Researcher: The target is a FeoA domain-containing protein from Thermodesulforhabdus norvegica: MLMKDDNPKCGLFYESRGGSTSGREEVIPLSETKPGDQVRLVRLDGGRLMCARLAHMGLYPGVQVTVVSGGRGAPVIVRKGHSTISIGRGMSRKILVQKLNPS

The starting design is a nanobody: QVQLVESVGGLVQPGDSLRLSCAASGPTSNIKPMAWFRQVPGKEREFVSHIIGDRLILYADSVEGRFTISRDSAKRTVYLQMNTLAPEDTAAYYCAASSFFVLDPEEEELYDSWGQGTLVTVSS

The predicted pose of the binder on its target:
Amino acid sequence: MLMKDDNPKCGLFYESRGGSTSGREEVIPLSETKPGDQVRLVRLDGGRLMCARLAHMGLYPGVQVTVVSGGRGAPVIVRKGHSTISIGRGMSRKILVQKLNPS
Amino acid sequence: QVQLVESVGGLVQPGDSLRLSCAASGPTSNIKPMAWFRQVPGKEREFVSHIIGDRLILYADSVEGRFTISRDSAKRTVYLQMNTLAPEDTAAYYCAASSFFVLDPEEEELYDSWGQGTLVTVSS
């Protein structure tokens, strides 16, 4: 999908807007997830440095992670494969994710 | 749990070099990054440098080119080689570590183990 404005984008991925992802899966900040959630990174609202750090850890739009802990003003810990990554409260508010809803 | 002990700092002259070490003990296989922070009295603690494994190294702009972080081959001790020291480098230096990879290496809240700190004084 394409960039909508000149906003610097980590990973160069945007999800399509306007309902092309029928089902209206809600996009929320990583800081608002709960332990056990499986999420997909959708958008990174940070500058180029944040994007580079994320990409170095394998975190960019499209990537799936499991939330290990976090929420309520604490750092968020996610698991990607065999790696666990701690993400500060400020940065976790800037990482937008979409819940993957396994029943 | 993980315990971190910094080497004794010191009093040096401008232009001198000094090497700090930080030895980790306890369940050290759980350590992902190790880092150095420093604090001038009356100011907030600031990031100096960060290392994951042997290769993923980051420096604060104020020390890049003058300071070097490294680890020994057993990865239980991290070093900070400080060259071309200036009076503005006077601070208490702290070693830190985390059980997780940290995305924001300058954010002290992400480190779950801390040393007691060691004073480095660069005289005029």

How does it sit?

Modeller: Mostly on its CDR3 loop. Numbering sequentially along each chain, binder Phe101 and Leu103 make backbone hydrogen bonds with the target's Thr84–Ser86 stretch of strand, while their side chains reach neighbouring helices. Binder Phe100, Asp104, Pro105, Glu109 and Leu110 add packing, and Glu106 forms a salt bridge with target Arg53. In CDR2, Leu56 touches target His56. All structures and effects here come from comparing computed predictions, and none is measured.

Researcher: Would Pro105→Leu be a step backward for this binder?

Modeller: Yes, predicted binding worsens. Pro105 rests against the target's helical Arg53, whereas the leucine mutant has no reliable placement. Proline restricts the backbone, so losing it may loosen the loop. The starting design remains the parent, the best so far, on which each edit is made.

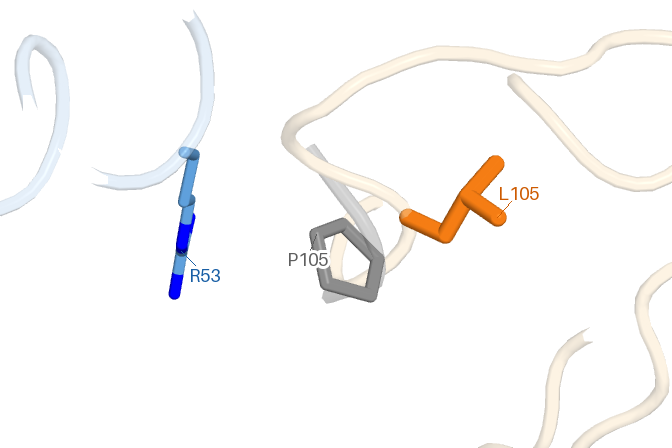
Pro105→Leu overlaid on the parent's pose near Arg53, with the old side chain gray, the new one orange and target residues blue. Dashes in these pictures mark polar contacts in a single prediction; the text goes by what most predictions agree on, which may be fewer bonds.

Researcher: Would Val102→Leu be expected to raise or lower binding?

Modeller: Lower it, most likely. Val102 only grazes target Met57 and Ser86, yet with leucine the docking becomes uncertain. Those faint contacts explain little. Valine branches close to the backbone and favours an extended chain, which might help its neighbours pair with the target strand.

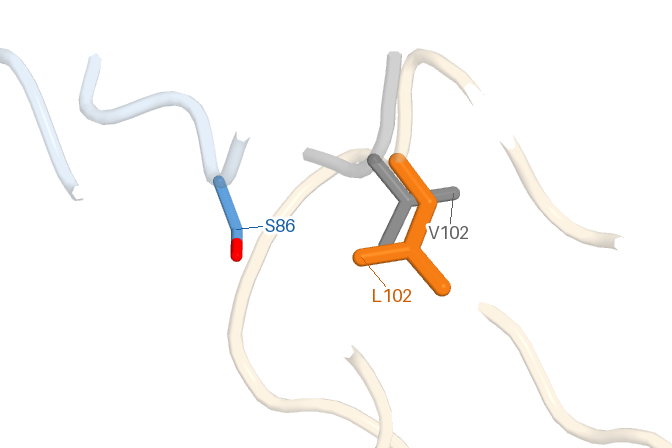
Val102→Leu beside target Ser86.

Researcher: How does Val102→Ser affect the thermodynamic favourability of binding?

Modeller: It is predicted to go down, again without a dependable pose. A small polar residue fails here as a larger greasy one does, which fits the idea that valine's shape supports the loop. Val102 stays.

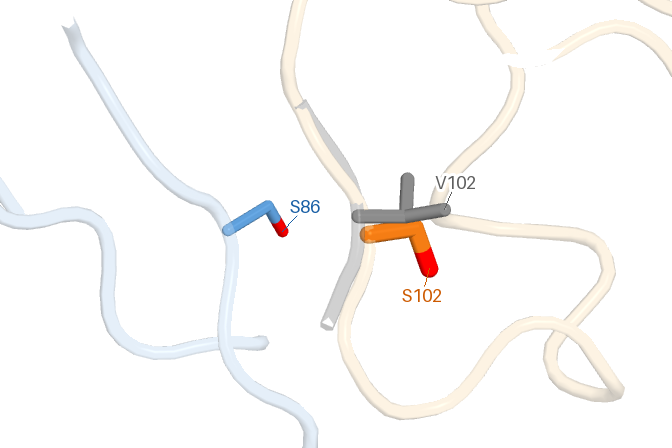
Val102→Ser beside target Ser86.

Researcher: Is Glu109→Ser a step backward?

Modeller: Yes, modelled binding weakens. Glu109 lies against target Pro75 and Arg89 and hydrogen-bonds to the Arg89 backbone. The mutant cannot be placed with confidence. Serine is probably too short to bridge that gap, and it gives up a negative charge near an arginine.

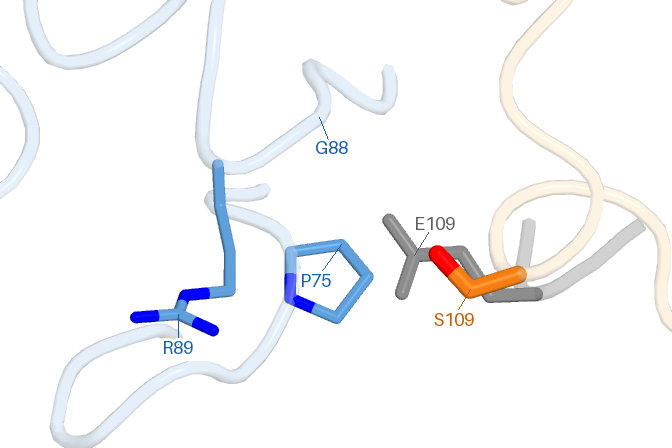
Glu109→Ser with target Pro75, Gly88 and Arg89.

Researcher: Should Leu110→Glu raise or lower binding?

Modeller: Lower it, by prediction. Leu110 covers a nonpolar patch formed by target Pro75, Ile87 and Gly88, and with glutamate no convincing complex emerges. A carboxylate there would presumably have to shed water without gaining a charged partner.

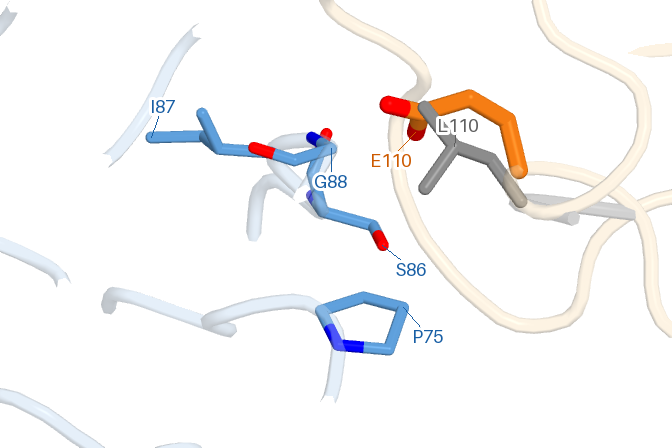
Leu110→Glu overlaid on the parent's pose near target Pro75, Ser86, Ile87 and Gly88.

Researcher: What does Phe100→Trp do to the favourability of binding?

Modeller: It falls in the prediction. Phe100 lies across the target's strand residues Ile77, Thr84 and Ser86, while the tryptophan mutant has no trustworthy pose. The fused rings may be too bulky for that spot.

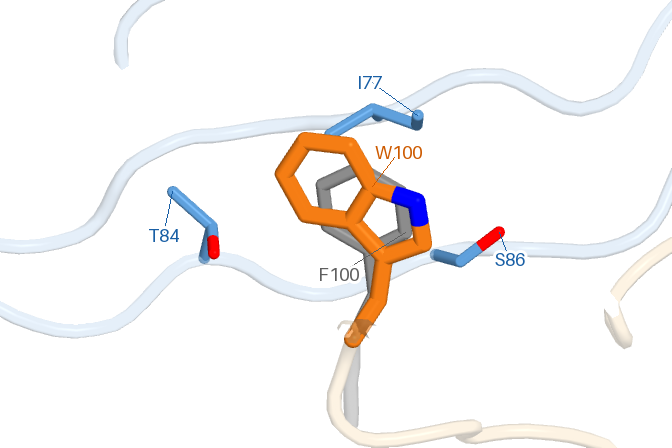
Phe100→Trp with target Ile77, Thr84 and Ser86.

Researcher: Would Pro105→Gly set the binder back?

Modeller: Yes, binding is expected to worsen, and the placement is uncertain. Glycine leaves no side chain to meet target Arg53 and frees the backbone. Together with the leucine result, this suggests that the proline ring itself matters.

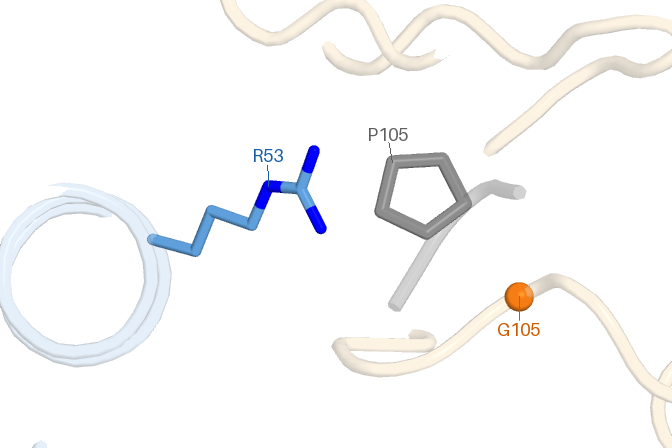
Pro105→Gly near target Arg53.

Researcher: Is Phe101→Trp expected to raise or lower binding?

Modeller: Lower it, most likely. Phe101 nestles against target Met57 and Ile85 while its backbone bonds to Thr84 and Ser86. With tryptophan, no firm pose is found. A larger ring could prop the backbones apart. The parent is still the starting design.

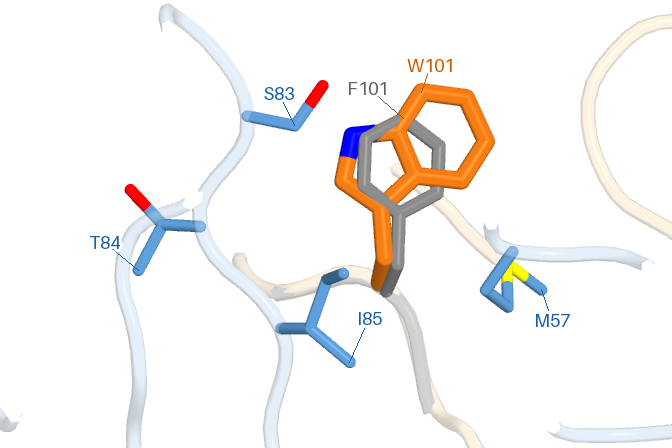
Phe101→Trp with target Met57, Thr84 and Ile85.

Researcher: How is the favourability of binding affected by Asp104→Glu?

Modeller: It goes up greatly in the prediction. Asp104 simply leans on target Met91. Glutamate keeps that contact and adds a hydrogen bond to the backbone of target Gly88. The extra methylene apparently lets the same charged group reach its partner, outweighing binder Leu103's loss of contact with Met91. This mutant becomes the parent.

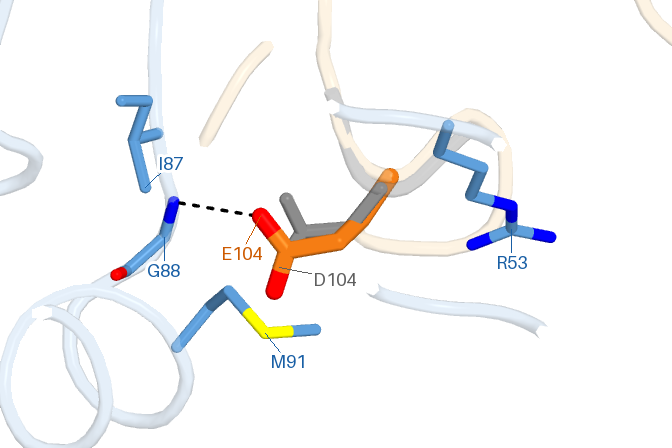
Asp104→Glu with target Arg53, Ile87, Gly88 and Met91.

Researcher: Would Leu110→Tyr be a step backward?

Modeller: Yes, predicted binding worsens sharply. In this parent, Leu110 sits against target Pro75, Ser86 and Gly88, but the tyrosine mutant has no credible docking. Since glutamate also fares poorly, the patch seems to suit a compact aliphatic side chain better than a charge or a long, polar-tipped ring.

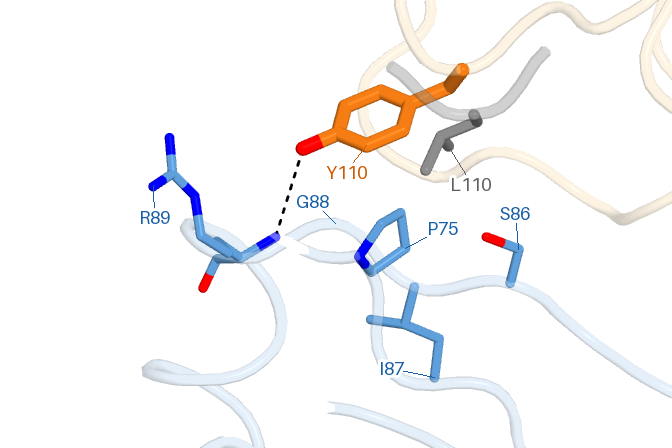
Leu110→Tyr with target Pro75, Ser86, Ile87 and Gly88.

Researcher: Relative to the parent, should Phe101→Met raise or lower binding?

Modeller: Raise it, most likely. Here Phe101 packs against target Met57 but no longer Ile85. Methionine reaches both and keeps the backbone bonds to Thr84 and Ser86, while binder Leu103 regains target Met91. A slim, flexible chain plausibly fits between helix and strand better than either aromatic residue. Met101 joins Glu104 in the parent.

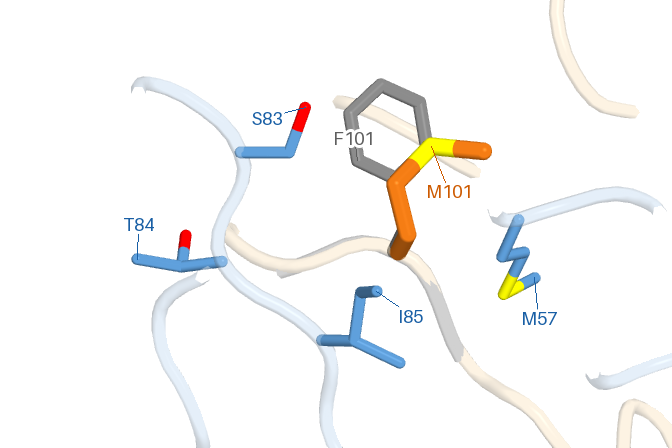
Phe101→Met with target Met57, Thr84 and Ile85.

Researcher: What happens to the favourability of binding with Pro105→Lys?

Modeller: It is computed to drop steeply. Pro105 only brushes target Arg53 in this parent, yet the lysine mutant lacks a reliable pose. That light contact hardly explains the loss. Beyond removing proline's constraint, lysine brings a positive charge that Arg53 may repel.

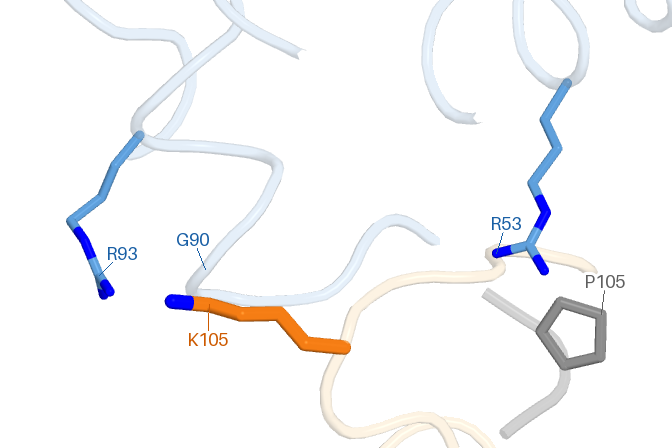
Pro105→Lys overlaid on the parent's pose near target Arg53, Gly90 and Arg93.

Researcher: Does Glu104→Ser take the binder backward?

Modeller: Yes, predicted binding is far worse. Glutamate's hydrogen bond to the target's Gly88 backbone and its packing on Met91 give way to glancing contacts with Arg53 and Met91. Serine can hydrogen-bond but, like aspartate, seems too short to do so here. Glu104 stays.

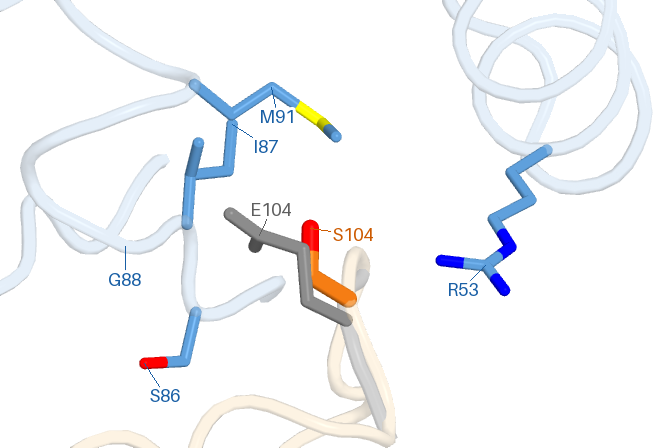
Glu104→Ser with target Arg53, Gly88 and Met91.

Researcher: Would Phe100→His be expected to raise or lower binding?

Modeller: Raise it, most likely. Histidine preserves phenylalanine's packing on target Ile77 and Thr84 and adds a hydrogen bond to Thr84. Binder Leu103 also picks up target Met50. This partly polar surface seems to prefer a small ring that can hydrogen-bond, consistent with the bulky tryptophan doing poorly. His100 is carried into the parent.

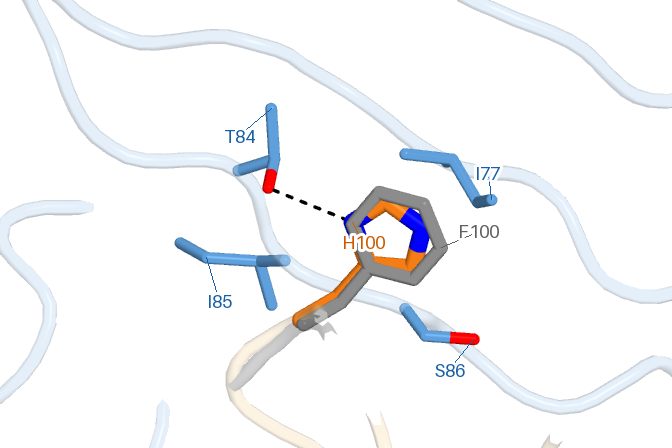
Phe100→His with target Ile77, Thr84 and Ser86.

Researcher: How does Glu104→Lys affect the favourability of binding?

Modeller: It goes down in the prediction. In this parent, Glu104 packs on target Met50 and bonds to the Gly88 backbone. Lysine keeps the packing but loses the bond, and binder Met101 slips off target Met57. Length alone appears insufficient: lysine cannot accept a hydrogen bond from a backbone NH, as a carboxylate can.

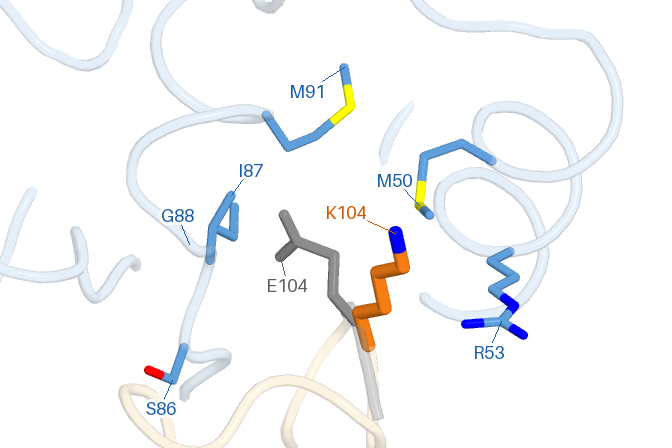
Glu104→Lys with target Met50, Arg53, Gly88 and Met91.

Researcher: Would Pro105→Ile be a step backward?

Modeller: Yes, modelled binding weakens. Proline packs against target Arg53, whereas isoleucine makes no consistent contact with the target. Being hydrophobic is evidently not enough, and every replacement tried fits a role for proline in shaping the loop. The parent keeps Pro105.

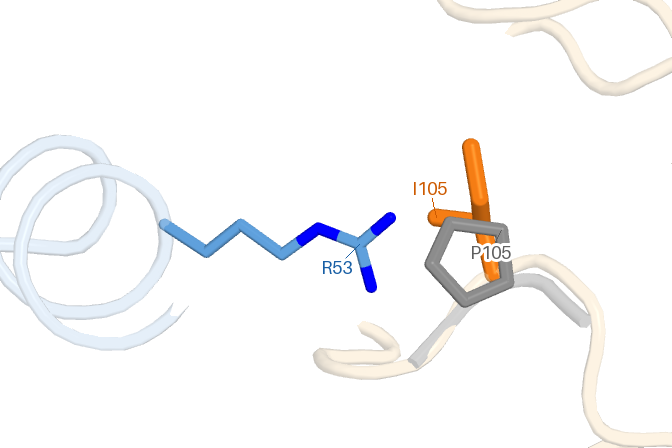
Pro105→Ile near target Arg53.

Researcher: Which design comes out best overall?

Modeller: The one carrying Phe100→His, Phe101→Met and Asp104→Glu. Its interface is confidently modelled, and it is predicted to bind far better than the start. Its sequence is: QVQLVESVGGLVQPGDSLRLSCAASGPTSNIKPMAWFRQVPGKEREFVSHIIGDRLILYADSVEGRFTISRDSAKRTVYLQMNTLAPEDTAAYYCAASSHMVLEPEEEELYDSWGQGTLVTVSS

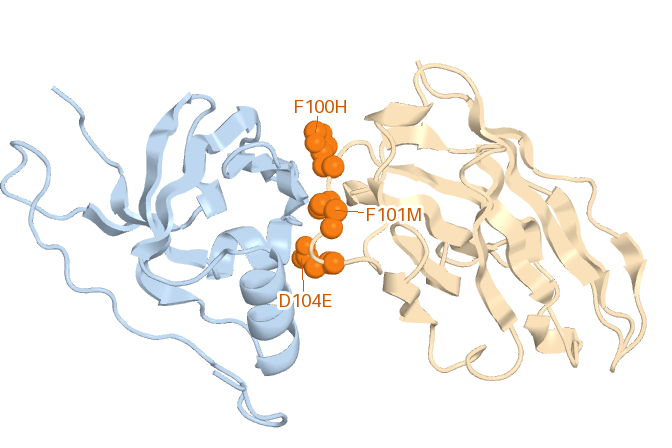
The final complex, with the target pale blue, the binder pale orange and the side chains changed from the start as orange spheres.

Researcher: So what does this target want from a binder?

Modeller: The predictions favour a loop that pairs its backbone with target Thr84 and Ser86 through binder positions 101 and 103. At 100, they favour a small hydrogen-bonding ring over target Ile77 and Thr84, and at 101 a flexible hydrophobic chain against target Met57 and Ile85. Position 104 does best with an acid long enough to reach the target's Gly88 backbone.

Binder Glu109 forms a salt bridge with target Arg89 in the final design, and Leu110 covers the patch around target Pro75. Binder Leu103 packs among target Met50, Arg53, Leu54, Ile87 and Met91, and Glu106 pairs with Arg53, though neither binder residue is tested by an edit. Val102 and Pro105 are worth keeping despite their modest contacts, probably for loop shape.

The predictions argue against tryptophan at 100 or 101, serine at 102, 104 or 109, leucine at 102, lysine at 104 or 105, and glutamate or tyrosine at 110.